Substitutions in a minibinder against an Alicyclobacillus DUF1659 protein

The binder covers a mostly nonpolar surface on the DUF1659 domain-containing protein from Alicyclobacillus, formed by one face of a helix, the loops beside it and part of a strand. The binder is a 75-residue miniprotein with three helices. All structures and binding outcomes here are computed, and none has been tested by experiment.

Target sequence: MAQTTPVSRILQIQTQNGTTASGQPKMRNTNYANVAMNASDDDLLAVGQALAALIGEPLVQIARVDQVVITQDASASTSPTTGA

Starting binder sequence: SLSADEAVAIVEKRINEAVEAGQPLSSVLKQAPDYRLELQKKLKSKEEQEEFLRKMVKVFFEAIEEYRKREEEQQ

Co-folded model of the target and the binder:
Amino acid sequence: MAQTTPVSRILQIQTQNGTTASGQPKMRNTNYANVAMNASDDDLLAVGQALAALIGEPLVQIARVDQVVITQDASASTSPTTGA
Amino acid sequence: SLSADEAVAIVEKRINEAVEAGQPLSSVLKQAPDYRLELQKKLKSKEEQEEFLRKMVKVFFEAIEEYRKREEEQQ
């Protein structure tokens, strides 16, 4: 049986930061680490919209990037407290 | 004009007051455009504006953690 362990959660704010020399929209990705792991998607959306408003650039997308580690769940059996 | 630290302190104080007054999280976060419109003119440089934004991320997530704590207390 496998178990996932959350390692990090990043809130990514994609905004349009002008145009490129070729006239295409220039995208700016702003990543914010230290996102609360228990934050709901509603909270992340609200914070992302607030951050985009502070950046002052048109919001393109808000994304949550989760990193998890997948391990063999040997600890799902009761792990003894190994102390002296 | 304001430094980034002074602008952050202004916004942080208002957010903390709203949180302690029990305003909903959505209402607290909706104030962000007003802060930008008022404070951007007072920040001197692009570097100060970028520092302000970076620090405001932390402030917003601290507010979310406070709301999480309040929700747990209601249960």
């Amino acid at each position: 049986m496998a178990q996932t362990t959350p390692v990090s959660r990043i809130l990514q704010i994609q905004t349009q930061n002008g145009t490129t020399a070729s006239g295409q929209p220039k995208m700016r990705n702003t990543n914010y680490a230290n996102v609360a792991m228990n934050a709901s998607d509603d909270d992340l959306l609200a914070v992302g919209q607030a951050l985009a408003a502070l950046i002052g650039e048109p919001l393109v997308q808000i994304a949550r990037v989760d990193q998890v580690v997948i391990t063999q769940d040997a600890s799902a059996s009761t792990s003894p407290t190994t102390g002296a | 004009s304001l430094s980034a630290d002074e602008a952050v302190a202004i916004v942080e104080k208002r957010i903390n007051e709203a949180v302690e007054a029990g305003q909903p999280l959505s209402s607290v976060l909706k104030q962000a455009p007003d802060y930008r419109l008022e404070l951007q003119k007072k920040l001197k440089s692009k570097e100060e504006q970028e520092e302000f934004l970076r620090k405001m991320v932390k402030v917003f997530f601290e507010a979310i953690e406070e709301y999480r704590k309040r929700e747990e207390e209601q249960q």

Each variant is made from the working design, the best binder so far, and compared with it. The starting binder fills that role first, although it cannot be placed reliably on the target.

1. L25H in helix 2 and I64H in helix 3 replace two aliphatic residues whose contacts are unknown. Predicted binding is essentially unchanged. The variant has no reliable placement either, so contacts offer no explanation, and neither histidine is kept.

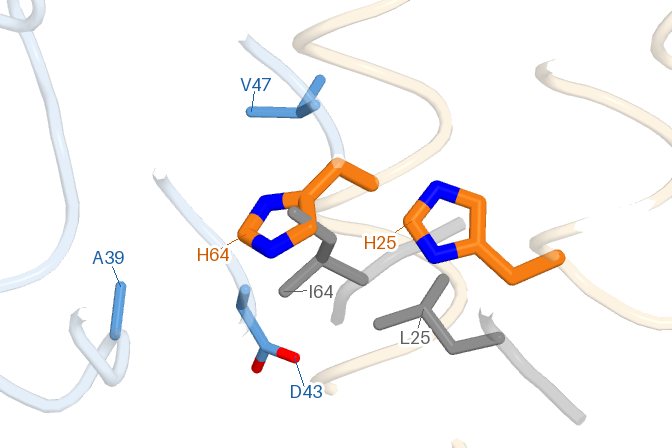
L25H and I64H with target A39, D43 and V47, showing old side chains in gray, new ones in orange and target residues in blue. Throughout, dashed lines are the polar contacts of just the one model drawn; the description keeps to bonds found in a majority of the models.

2. I15M in helix 1 is paired with Q49Y in helix 3, again with no known starting contacts. Predicted affinity is much higher, and this becomes the working design. Binder Y49 rests against target L54 and hydrogen-bonds to its backbone, while binder M15 makes no consistent contact. The tyrosine offers a plausible anchor, but the two substitutions are not tested separately.

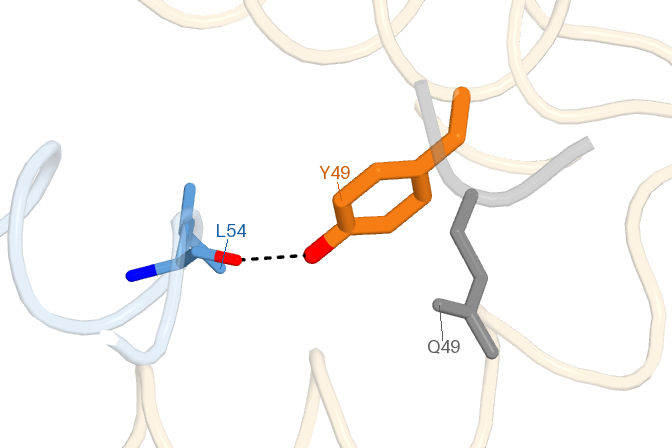
Binder Q49Y beside target L54.

3. A32I enlarges a helix 2 residue touching target L54, and F61V shrinks a helix 3 residue touching target V35, A39, D43, L44 and V47. The variant comes out far behind in the prediction. Binder I32 reaches target A50, A53 and L54, and binder I64 gains target V47, but binder V61 meets only target Y32. Losing the ring's broad coverage may be costly, as may crowding at binder position 32.

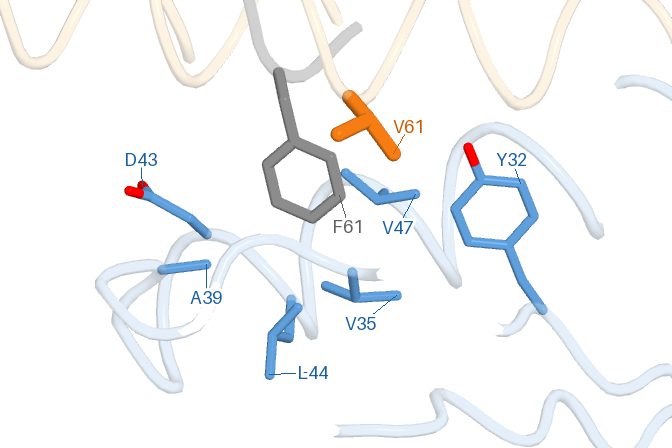
F61V with target Y32, V35, A39, D43, L44 and V47.

4. V57F puts a ring in helix 3 where valine contacts target Y32 and L51. Predicted binding is reduced. The phenylalanine keeps both partners and adds target T30, yet binder L53 and R54 lose target Y32, and binder F61 lets go of target D43. New contacts with target I55 and V47 apparently fail to offset the disturbance from the added bulk.

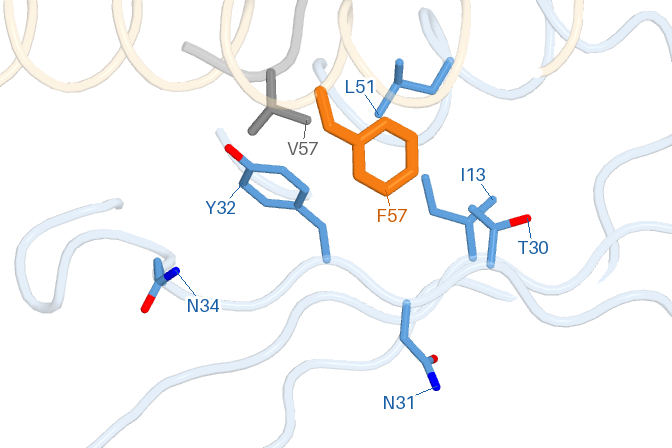
V57F among target residues including T30, Y32 and L51.

5. P33G removes a helix 2 proline lying against target A53, and Y67H changes a helix 3 residue with no regular target partner. The pair is expected to help, and both enter the working design. Binder G33 only grazes target A53 and L54, and binder H67 finds no partner. Contacts do not explain the gain, though removing proline might ease strain in the helix.

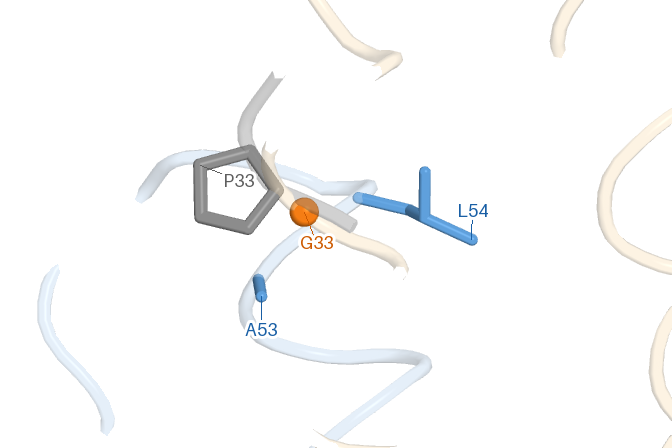
P33G near target A53 and L54.

6. R54W replaces a helix 3 arginine touching target Y32, while F61L replaces the ring covering target V35, A39, L44 and V47. Predicted affinity is much lower. Binder W54 still meets target Y32, but binder L53 loses it, and binder L61 retains only target V35. The bulky tryptophan, the thinner packing at position 61 or their combination could be responsible.

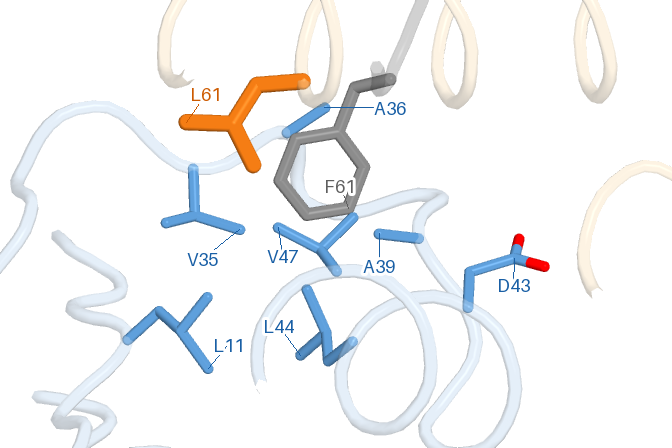
F61L with target residues including V35, A39, L44 and V47.

7. F61Y adds a hydroxyl to the ring that contacts target V35, A39, L44 and V47. This is expected to be a far weaker binder, and it no longer docks in a dependable way. The largely nonpolar patch probably lacks the room or the hydrogen-bond partner that a buried hydroxyl needs.

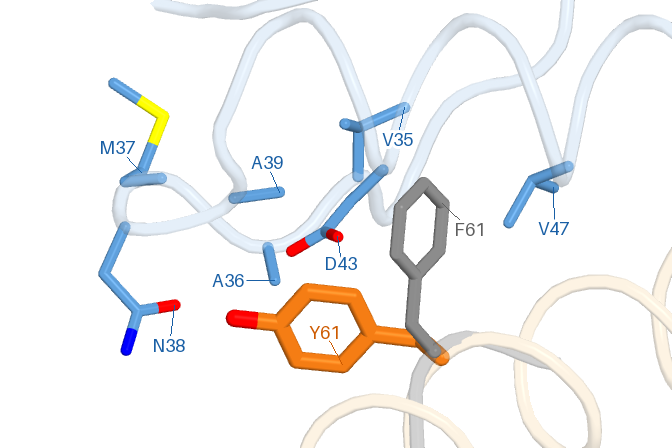
F61Y laid onto the earlier design's pose, near target V35, A39, D43 and V47.

8. R36W changes a helix 2 residue lying along target L54 and G56, and I64Y changes one touching target D43. Predicted binding is sharply reduced. The binder's position becomes uncertain, so no new contacts can be assigned. Either large ring might be hard to accommodate at its end of the interface.

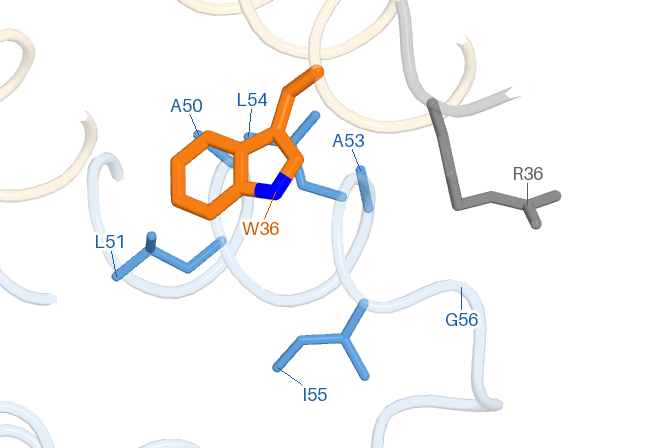
R36W overlaid on the earlier design's pose, with target residues including A53, L54 and G56.

9. L53E and F60Y alter two helix 3 residues, the leucine touching target Y32 and L54 and the phenylalanine touching target V47, A50, L51 and L54. Together they are expected to hurt badly, and no trustworthy complex emerges. Both bring polar groups onto a hydrophobic surface, where shedding water is likely to be costly, but their shares cannot be separated.

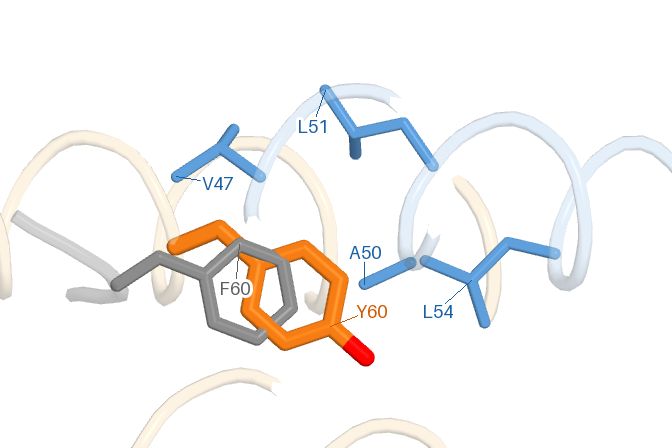
F60Y with target V47, A50, L51 and L54.

10. L53N alone replaces the leucine that bridges target Y32 and L54. The variant falls far behind in the prediction and has no settled binding position. Asparagine is close to leucine in size, which suggests that nonpolar character matters here.

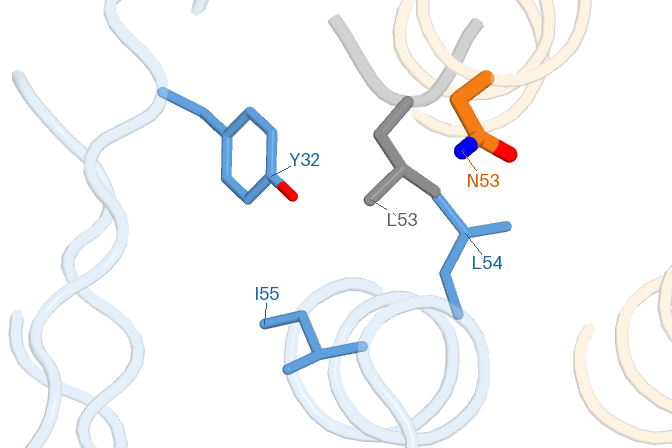
L53N beside target Y32, L54 and I55.

11. E6D shortens a helix 1 residue without lasting target contact, and F61K replaces the ring over target V35, A39, L44 and V47. Predicted affinity is far lower, and the complex is poorly defined. A charge in that hydrophobic patch is the likelier cause, although the lysine is not tested alone.

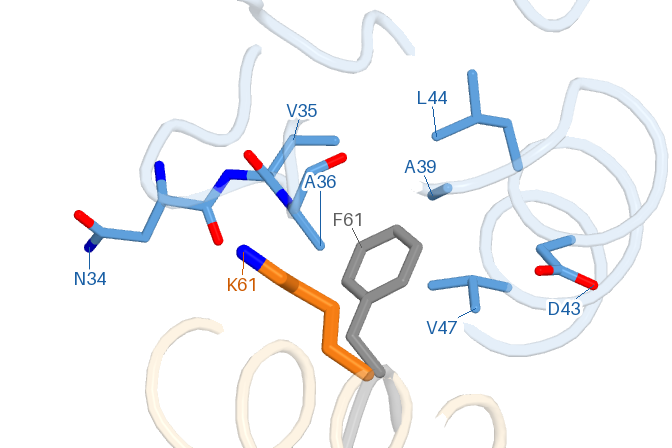
F61K laid onto the earlier design's pose, near target V35, A39, D43, L44 and V47.

12. K30G removes a helix 2 side chain that has no consistent contact with the target. Predicted binding is improved, and the substitution joins the working design. The glycine makes no regular contact either, so the reason for the gain is unclear.

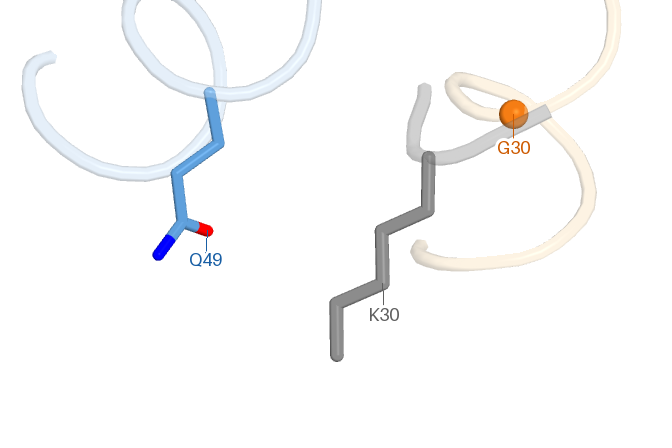
K30G with the target's Q49.

13. R70F places an aromatic ring late in helix 3, where arginine has no stable target partner. The prediction is about level, so the arginine stays. The phenylalanine also goes without a partner. Binder E65 comes close to the similarly charged target D43, with no evident net cost.

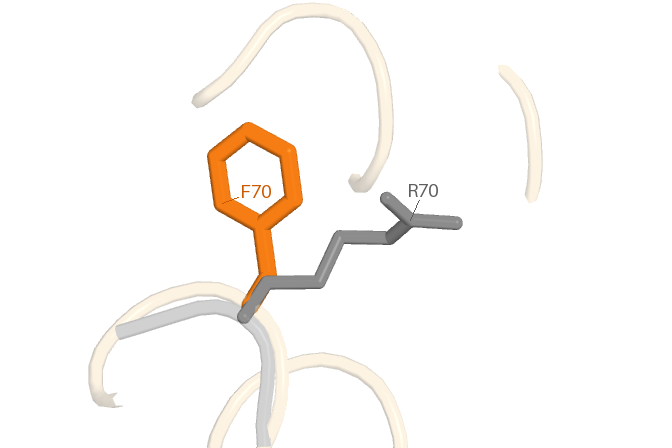
R70F, with no target residue near enough to draw.

14. Y49W replaces the tyrosine hydrogen-bonded to target L54, and L53Y replaces the leucine between target Y32 and L54. A much weaker binder is expected. Binder W49 loses the hydrogen bond and only brushes target L54, while binder Y53 hydrogen-bonds to target Y32 and contacts target L51, L54 and I55. Other contacts appear, but binder R54 loses target Y32 and binder F61 loses target A39 and D43. One or both larger side chains may force a poorer overall fit.

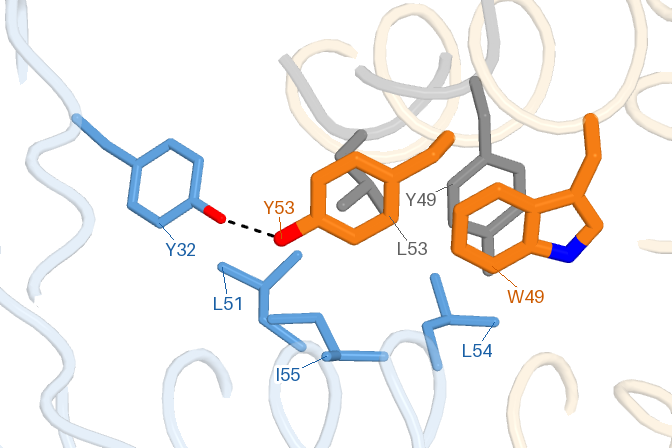
Y49W and L53Y with target Y32, L51, L54 and I55.

15. Q31K changes a helix 2 residue with no persistent contact, and F61L replaces the ring now touching target V35, A39, D43, L44 and V47. Predicted binding is roughly unchanged, and neither is adopted. Binder L61 holds target A39, D43 and V47, while binder A32 gains target A50 and binder L29 loses target A46. Leucine evidently can serve here, so the loss in variant 6 may reflect R54W or the different surrounding sequence.

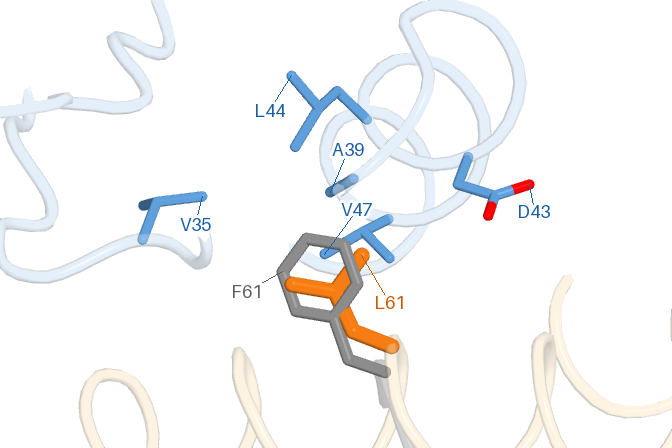
F61L with target V35, A39, D43, L44 and V47.

16. E51A trims a helix 3 glutamate that does not regularly meet the target. Predicted affinity stays about the same, and the working design is retained. Alanine makes no lasting contact either, consistent with a position that contributes little to the interface.

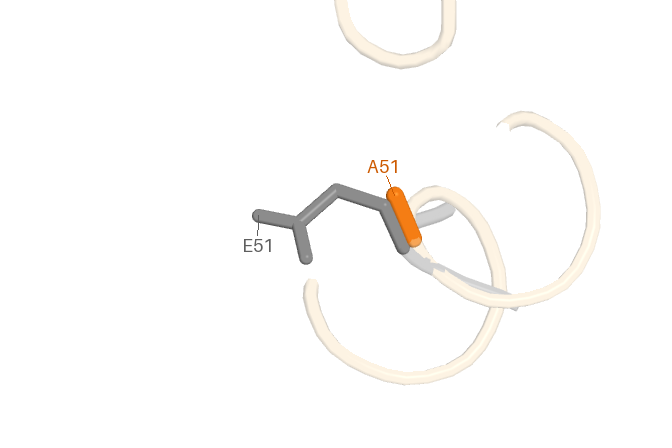
E51A, with no target residue within drawing range.

17. L53S replaces the leucine against target Y32 and L54, and I64L reshapes the side chain beside target D43. Predicted binding is greatly reduced. The binder shifts, its S53 scarcely reaching target L54 and its L64 touching target A39, D43 and V47. Helix 2 gains some contacts, but binder A32 and Y49 lose their packing against target L54, and binder R36 loses target G56. Given variant 10, the small polar serine is the likelier cause.

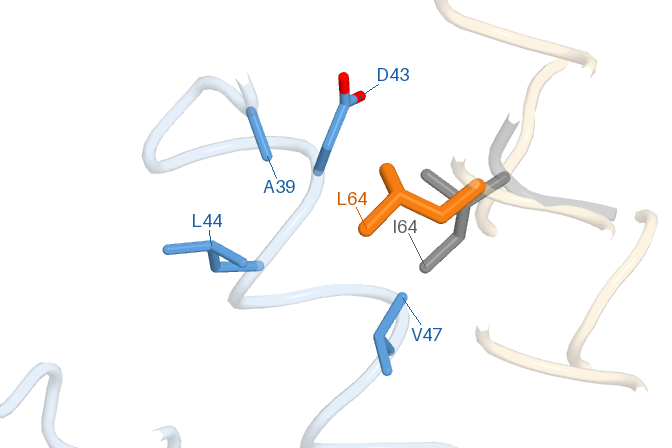
I64L with target A39, D43, L44 and V47, the old binder laid onto the new pose.

18. F61V by itself shrinks the residue spanning target V35, A39, D43, L44 and V47. It comes out far behind in the prediction. Valine makes only glancing contact with target A36 and V47 and is probably too short to fill the patch, which could also account for variant 3.

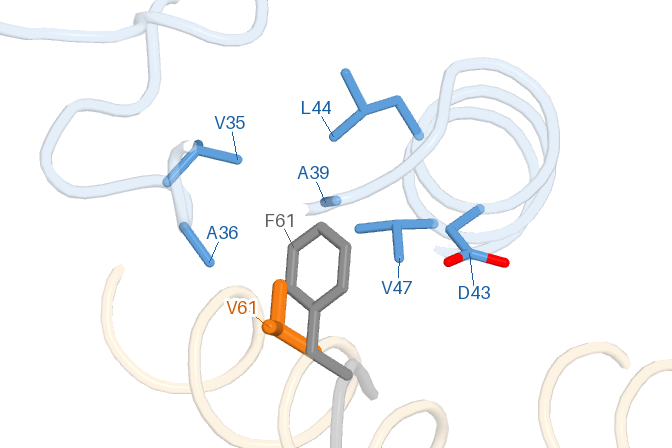
F61V with target V35, A36, A39, D43, L44 and V47.

The best design overall is variant 12, carrying I15M, K30G, P33G, Q49Y and Y67H. Its predicted binding is far stronger than that of the starting binder, and its interface is modelled with confidence.

Final binder sequence: SLSADEAVAIVEKRMNEAVEAGQPLSSVLGQAGDYRLELQKKLKSKEEYEEFLRKMVKVFFEAIEEHRKREEEQQ

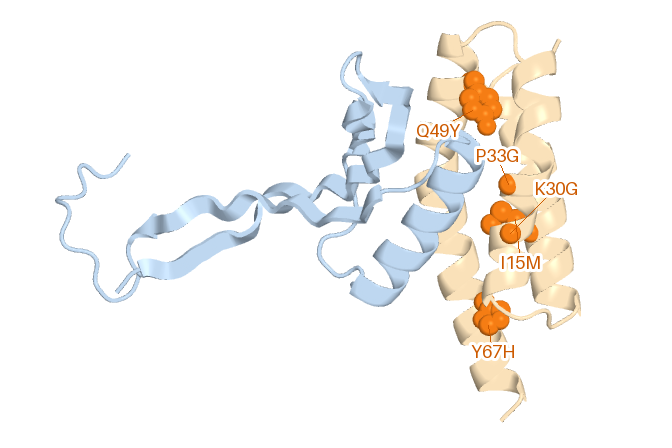
The final complex, with the target pale blue, the binder pale orange and side chains that differ from the start shown as orange spheres.

Against this target, the predictions favor a closely fitted hydrophobic face on helix 3. Binder F60 covers target V47, A50, L51 and L54, while binder F61 spans the patch around target V35, A39, L44 and V47. Position 61 does well with phenylalanine and accepts leucine in one setting, but fares poorly with valine, tyrosine or, in a paired substitution, lysine. Beside target Y32, the preference is for aliphatic side chains of moderate size, leucine at binder position 53 and valine at 57, with binder R54 alongside.

Target L54 is further enclosed by binder A32, R36, F52 and Y49, whose tyrosine also hydrogen-bonds to its backbone. At the other end, binder L29 touches target A46, binder I64 touches target D43, and binder R68 forms a salt bridge with that aspartate, though their individual contributions are untested. The favored design also has glycines at binder positions 30 and 33, for reasons the contacts leave open. The predictions argue against polar groups in the hydrophobic center and against larger rings at positions that already fit, even when they add contacts.